Tuning a nanobody against a rhodanese domain protein

The target is a rhodanese domain-containing protein from Pedobacter antarcticus.

Target sequence: MDAPEISPADFLLIKDNPSYLVIDVREPGEMPEAKGFPFVKIPLSELQRSIPFLLQNQVILFCHAGVRSLIAAEILKEAYPNKSFFSLKGGILRLPSL

Starting nanobody, numbered sequentially along the chain: QVQLQESGGGLVQPGGSLRLSCAASGSTLSRNAMGWYRQAPGKQREPVAISLFNGRIYYAEPVKGRFTISRDNAQNKVYLQMNSLKPEDTAVYYCWLYDVRRFYESWGQGTQVTVSS

Modelled complex:
């Protein structure tokens, strides 16, 4: 079973679409800074302690290299089986400068 | 805290196979993910194969179809079967574990894999 991922190219096409929620699951202060698109920060540690209330049905999660966001996506899918969660493949490192 | 011990690295000819093993020991583990990263000289450490706590598996694109991760949950071991090895697979391979309830990563010391004629 493969984990659901979104490619950097596809992410760039939808990053400003308000139907998608974008979540940065990195800890505070991690580099590089995420910019050029709307997102909320919910560190994986906090997300695991308290499942956030989510309005959107489509959620993209990212981290540095794309592994923590896979974990976050699976945790959220367990809490919200009827929503879609995708991890940004390769993390923020694979995004061009915006 | 958890300690990880890798084994199974070595020198192999292109097209050959290796099987890496990693055992987790120490503190009682909670729900966890385990897997493998690698680091080639001059490159950043990158994920290779990850077995998530719900049975889902991630593979990096360059290794899909050639590498197979498997897991023994009763013994907290993870294995990486590496087939059809190529020179670009040359790297130090690190066992990795994420403990979901305790929010920490643990890393092995690494095992060298060299694919060369």
């Amino acid at each position: 079973m493969d984990a659901p991922e979104i490619s950097p190219a596809d992410f760039l096409l939808i990053k400003d679409n308000p139907s998608y929620l974008v979540i940065d699951v990195r800890e505070p202060g991690e580099m590089p800074e995420a910019k050029g698109f709307p997102f909320v920060k919910i560190p994986l540690s906090e997300l695991q302690r308290s499942i956030p209330f989510l309005l959107q049905n489509q959620v993209i999660l990212f981290c540095h290299a794309g592994v923590r966001s896979l974990i976050a996506a699976e945790i959220l899918k367990e809490a919200y089986p009827n929503k879609s969660f995708f991890s940004l493949k390769g993390g923020i490192l694979r995004l061009p400068s915006l | 805290q958890v300690q990880l011990q890798e084994s199974g690295g070595g020198l192999v000819q292109p097209g050959g196979s290796l099987r890496l093993s990693c055992a987790a020991s120490g503190s009682t583990l909670s729900r966890n993910a385990m897997g493998w990263y690698r680091q080639a000289p001059g490159k950043q450490r990158e994920p290779v194969a990850i077995s998530l706590f719900n049975g889902r598996i991630y593979y990096a694109e360059p290794v899909k179809g050639r590498f197979t991760i498997s897991r023994d949950n009763a013994q907290n071991k993870v294995y990486l079967q590496m087939n059809s090895l190529k020179p670009e697979d040359t790297a130090v391979y690190y066992c990795w574990l994420y403990d979901v309830r305790r929010f920490y990563e643990s890393w092995g010391q690494g095992t060298q894999v060299t694919v060369s004629s």

All structures and outcomes here are computed, not measured in an experiment.

What does F53V do in the binder's CDR2 loop? Predicted affinity falls sharply. Phe53 rests against Glu74 and Ile75 on a target helix, and with valine the complex cannot be modelled reliably. Valine's short, branched side chain may be unable to cover that surface. The starting sequence remains the working design.

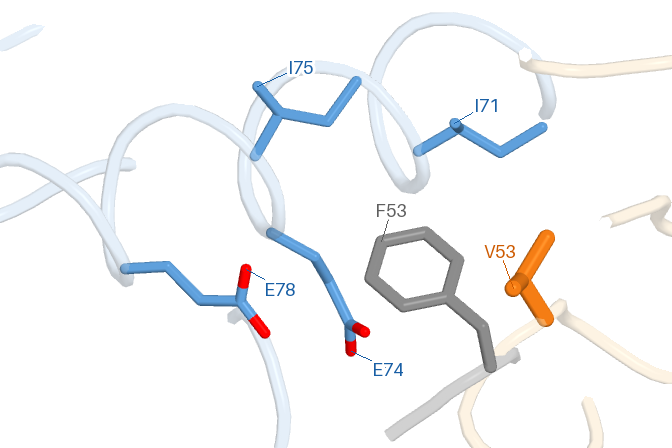
F53V beside target Ile71, Glu74, Ile75 and Glu78, with the old side chain gray, the new one orange and target residues blue. Dashes in these pictures mark polar contacts in a single prediction; a bond that most other predictions lack is treated as absent in the text.

How about F53L together with its neighbor, N54K? Predicted affinity rises, and this variant becomes the working design. Leu53 still touches target Glu74 and Ile75, adds Ile71, and hydrogen-bonds to Glu74 through its backbone. Lys54 trades asparagine's hydrogen bond to Glu74 for a salt bridge with target Glu78. Both broader nonpolar contact and charge pairing could help, but this variant cannot separate them.

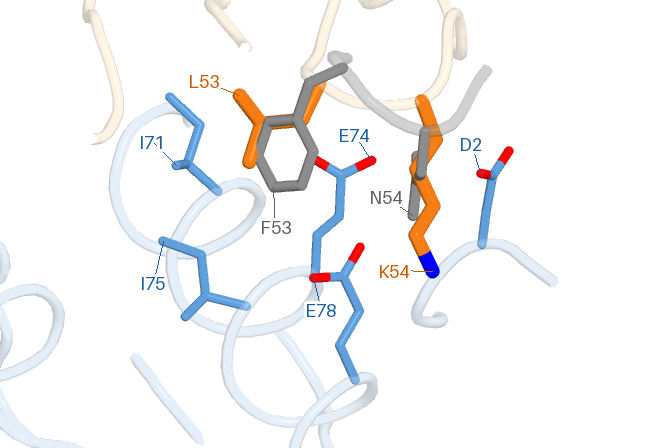
F53L and N54K with target Asp2, Ile71, Glu74, Ile75 and Glu78.

What happens with V100L in CDR3? The swap is predicted to impair binding severely. Val100 only grazes target Gln48, and leucine just brushes Gln48 and Ile71. Elsewhere, binder Arg31 loses its salt bridge to target Glu78, while binder Ala33 and Leu53 leave Ile71. The longer side chain may shift the binder without gaining a useful contact of its own.

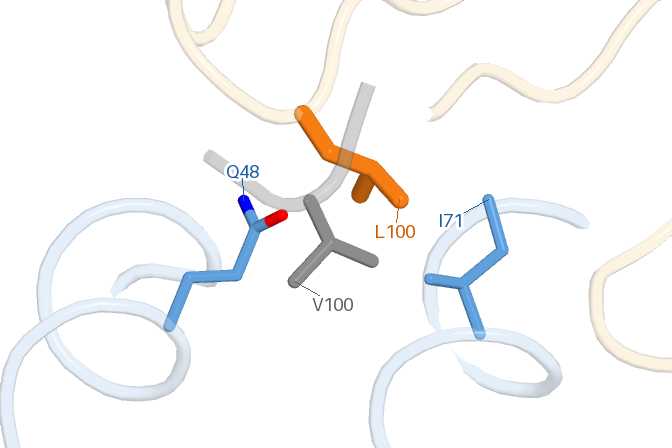
V100L near target Gln48 and Ile71.

What if L53F restores phenylalanine while Lys54 stays? Predicted affinity falls. Where leucine reaches target Ile71, Glu74 and Ile75, the ring meets only Glu74, and the backbone hydrogen bond disappears. With these neighbors, leucine seems to fit the helix better, and it stays.

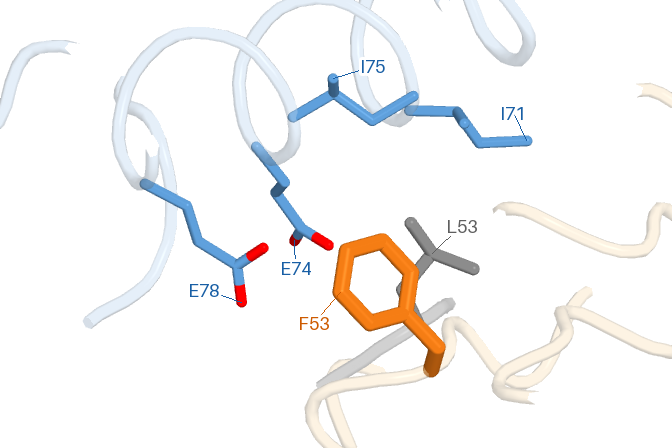
L53F beside target Ile71, Glu74, Ile75 and Glu78.

How does CDR3 respond to Y98E? Predicted affinity drops steeply. Tyr98 lies against target Leu44 and Ile71, both nonpolar helix residues. The variant gives no trustworthy model to inspect, but replacing an aromatic ring with a negative charge is probably costly on such a greasy patch.

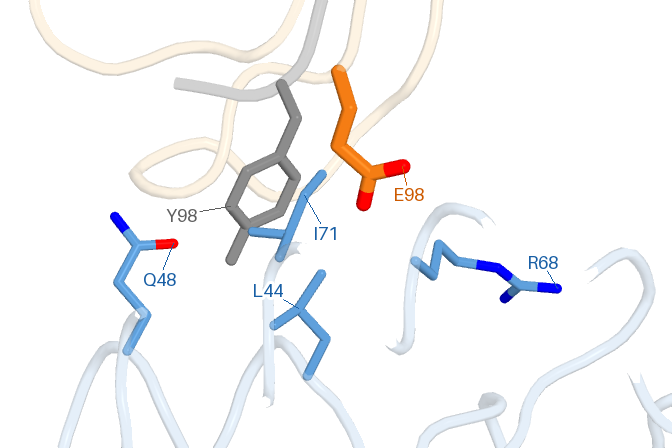
Y98E with target Leu44, Gln48, Arg68 and Ile71.

And R31L, over in CDR1? This swap is predicted to impair binding. Arg31 forms a salt bridge with target Glu78, whereas leucine finds no lasting partner. Some more distant contacts also go, including the salt bridge from binder Arg56 to target Glu5. Arginine's reach and positive charge appear to suit this acidic end of the helix.

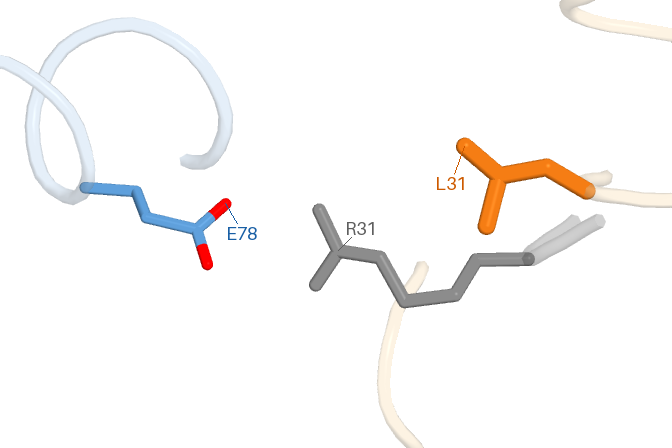
R31L near target Glu78.

What comes of combining S30R and M34V in CDR1 with K54T and G55L in CDR2? Predicted affinity falls a long way. Binder positions 30, 34 and 55 have no stable contact with the target before or after. Thr54 hydrogen-bonds to target Glu74, but Glu78 loses its salt bridges to both Lys54 and Arg31 of the binder. That loss may matter, as may altered loop shape from replacing a flexible glycine, but no single swap can be blamed.

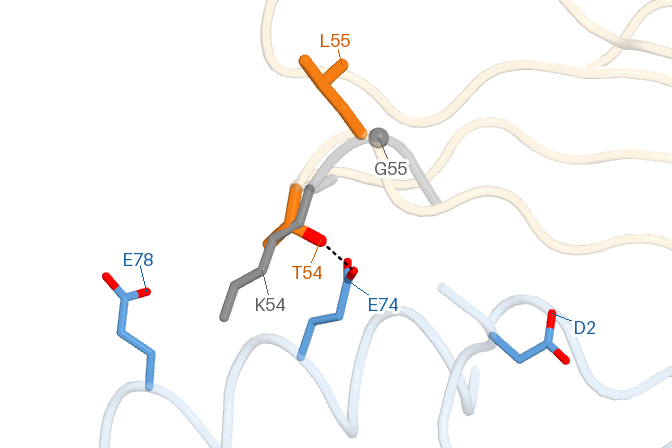
K54T and G55L with target Asp2, Glu74 and Glu78.

How does L53I fare alongside F103M in CDR3? The pair is predicted to impair binding. Ile53 keeps target Glu74 but lets go of Ile71 and Ile75. Met103 retains phenylalanine's contacts with target Ser45 and Gln48 but misses Arg49, and binder Trp96 also loses Ile71. A new salt bridge from binder Glu46 to target Arg94 apparently does not make up for the thinner packing, though either swap could be responsible.

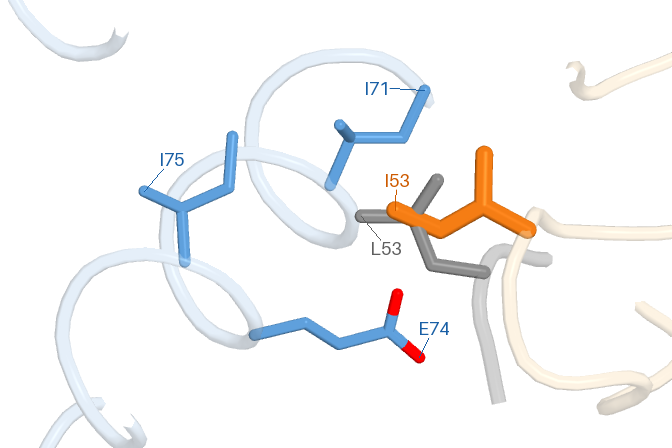
L53I beside target Ile71, Glu74 and Ile75.

What about L53F with K54E? There is a large fall in predicted affinity. Phe53 touches target Ile71 and Glu74 but not Ile75, and Glu54 gives up the salt bridge to target Glu78 without finding another partner. Since L53F alone costs less, the charge reversal probably adds to the damage by placing an acid near an already acidic helix.

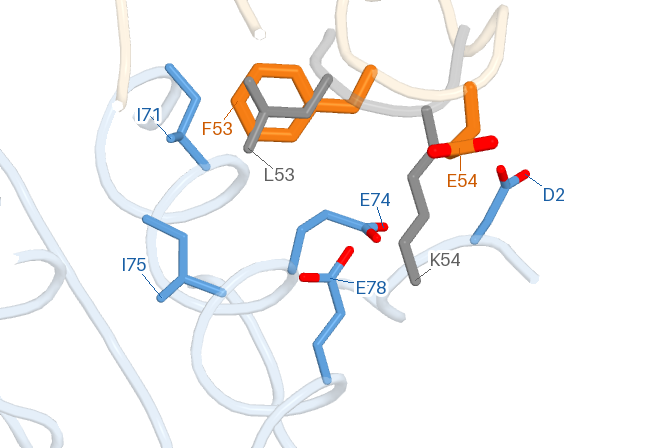
L53F and K54E with target Asp2, Ile71, Glu74, Ile75 and Glu78.

Further along CDR2, what is the effect of R56F? Predicted affinity goes down. Arg56 engages the target's N-terminal loop, touching Asp2, hydrogen-bonding to the Ala3 backbone and forming a salt bridge with Glu5. Phenylalanine spreads across target Met1 through Pro4 and reaches Glu74, but its side chain can make neither polar bond. The wider contact seems not to repay their loss.

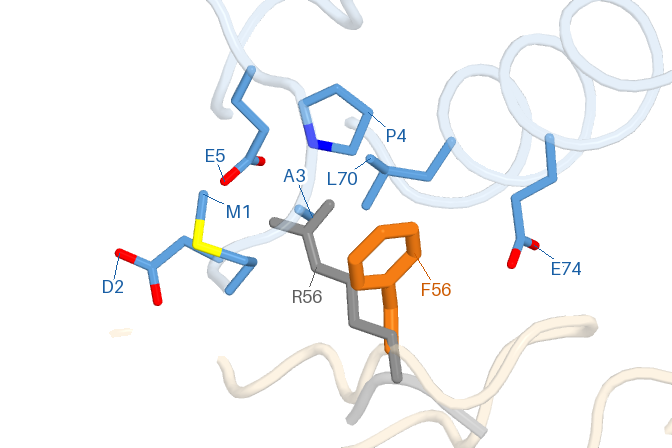
R56F among target Met1, Asp2, Ala3, Pro4, Glu5, Leu70 and Glu74.

Where does F103Y leave things? Predicted affinity is about the same, and the working design keeps Phe103. Phenylalanine contacts target Ser45, Gln48 and Arg49, while tyrosine, with its added hydroxyl, holds only Ser45. The contacts do not explain why this smaller footprint makes so little difference.

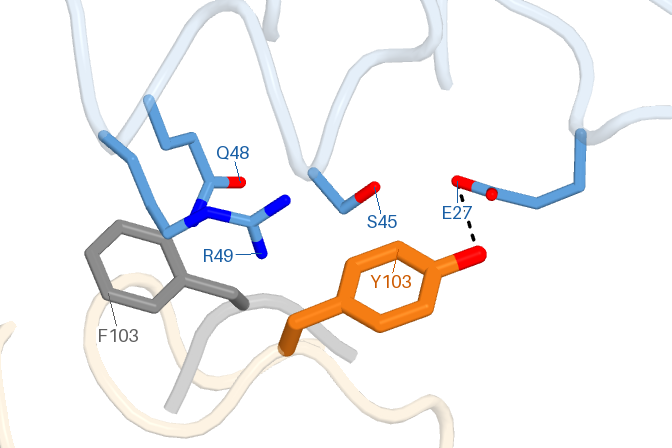
F103Y near target Glu27, Ser45, Gln48 and Arg49.

What happens when CDR2 takes K54T, R56W, I57L and Y58W at once? The set is predicted to improve binding, and all four swaps enter the working design. Thr54 exchanges the salt bridge with target Glu78 for side-chain and backbone hydrogen bonds to Glu74. Trp56 gives up arginine's polar bonds but spans the target's N-terminal loop (Met1, Ala3, Pro4) and helix (Ala73, Glu74, Lys77).

Where Ile57 has no stable contact, Leu57 pairs its backbone with that of target Met1 and Ala3. Trp58 leaves tyrosine's partner, target Val67, to lie against Leu70 and hydrogen-bond to Glu5. Tying loop and helix together plausibly helps, though the credit belongs to the whole set. K54T also appears in an earlier, unfavorable combination, so its own effect is unknown.

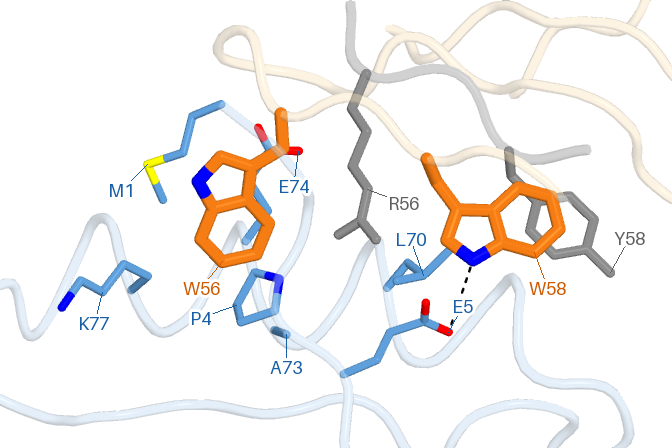
R56W and Y58W with target Met1, Pro4, Glu5, Leu70, Ala73, Glu74 and Lys77.

What does L53F do in this working design? Predicted affinity rises, and Phe53 is carried forward. The ring loses leucine's contact with target Ile71 but keeps Glu74, Ile75 and the backbone hydrogen bond. Binder Leu52 now reaches Glu74, and binder Val100 settles against Ile75. The same swap is unfavorable beside Lys54, so the remodelled CDR2 presumably positions the ring differently. A swap's value can depend on its neighbors.

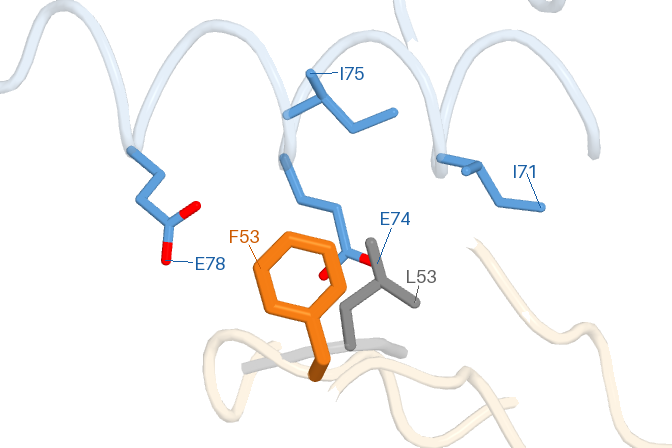
L53F with target Ile71, Glu74, Ile75 and Glu78.

What if W56R brings arginine back? Predicted affinity falls sharply. Arg56 forms a salt bridge with target Glu74 and a hydrogen bond to the Asp2 backbone, but lacks tryptophan's contacts with Ala73 and Lys77. This variant isolates Trp56 as important in the working design. Its broad ring system probably fills the space between loop and helix in a way that neither arginine nor the smaller phenylalanine can.

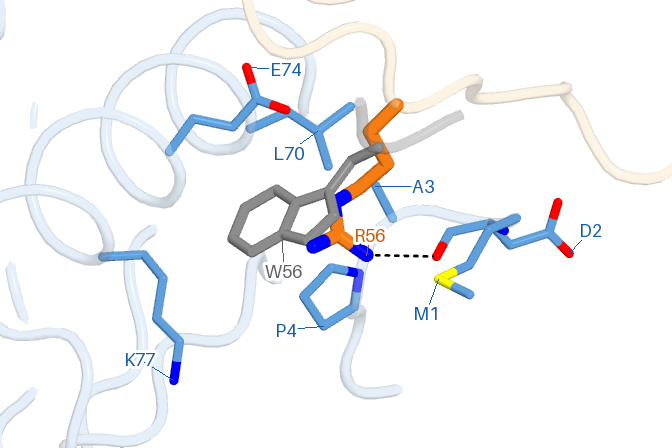
W56R among target Met1, Asp2, Ala3, Pro4, Leu70, Glu74 and Lys77.

And W56R together with V100L? This pair is predicted to impair binding greatly. Arg56 again pairs with target Glu74 while missing Ala73 and Lys77. Leu100 keeps valine's backbone hydrogen bond to target Gln48 but loses Ile75, and the backbone bonds from binder Phe53 and Thr54 to Glu74 disappear. Each swap is unfavorable when tried alone, and neither appears to rescue the other.

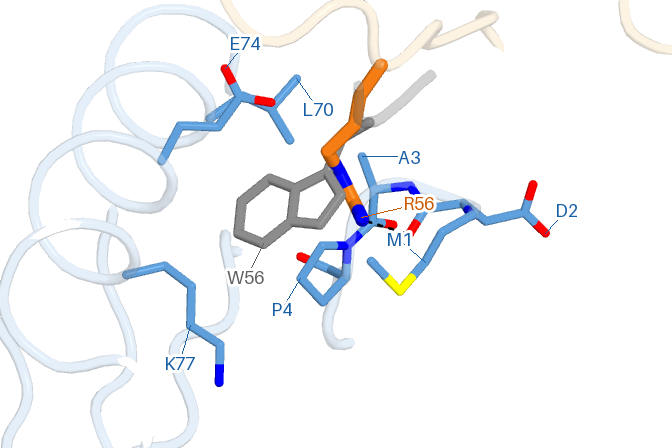
W56R in the paired variant, with target Met1, Asp2, Ala3, Pro4, Leu70, Glu74 and Lys77.

How does Y98F play out in CDR3? Predicted affinity rises, and the swap is kept. Removing the hydroxyl costs a hydrogen bond to target Gln48, but the ring stays against Leu44 and Ile71. Binder Val100 also loses its bond to Gln48, while binder Phe103 gains contact with Leu44. Taken with Y98E, this suggests that the site rewards nonpolar packing more than polar groups.

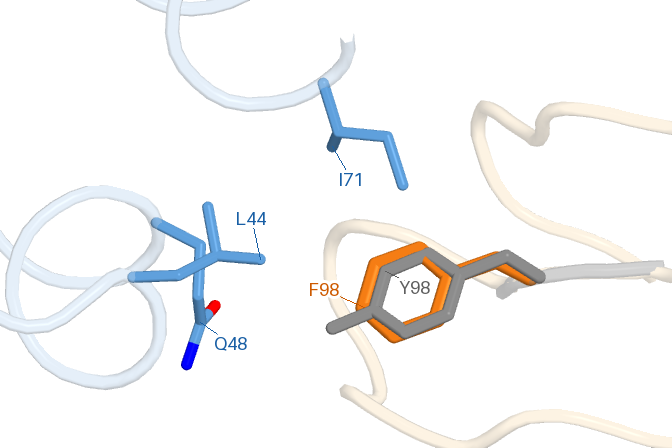
Y98F beside target Leu44, Gln48 and Ile71.

That variant is the best overall, with a confidently modelled interface and predicted binding far better than at the start. It carries N54T, R56W, I57L, Y58W and Y98F, with position 53 back at its original phenylalanine.

Final sequence: QVQLQESGGGLVQPGGSLRLSCAASGSTLSRNAMGWYRQAPGKQREPVAISLFTGWLWYAEPVKGRFTISRDNAQNKVYLQMNSLKPEDTAVYYCWLFDVRRFYESWGQGTQVTVSS

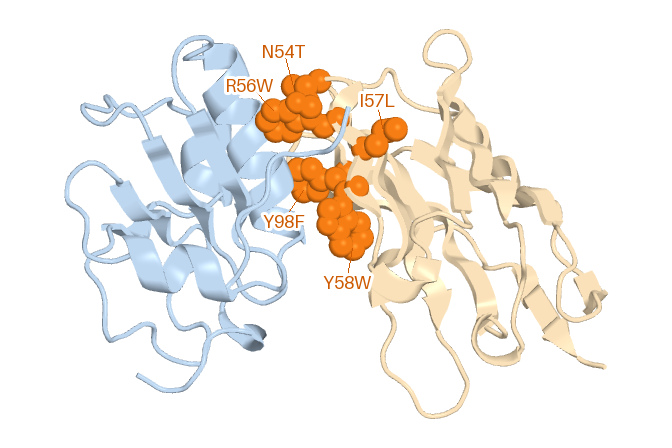
The final complex, with the target pale blue, the binder pale orange and side chains that differ from the start as orange spheres.

So what does this target want from a binder? The predictions favor nonpolar cover for target Leu44, Val67, Leu70, Ile71 and Ile75. Aromatic Trp96, Phe98 and Phe103 supply it from CDR3, helped by a compact Val100 and by binder Pro47, Ile50 and Leu52. In CDR2, the clearest preference is for tryptophan at 56, bridging the target's N-terminal loop and helix. It is favored in the company of Thr54, Leu57 and Trp58, which hydrogen-bond to target Glu74, the loop's backbone and Glu5, respectively. Binder position 53 calls for a sizeable hydrophobic side chain, phenylalanine in this setting or leucine in the earlier loop with Lys54, while Arg31 offers a positive charge to target Glu78.

The predictions argue against valine at binder position 53, leucine at 31 or 100, and glutamate at 98 and probably at 54. They also disfavor trading Trp56 for arginine, even when that buys a salt bridge.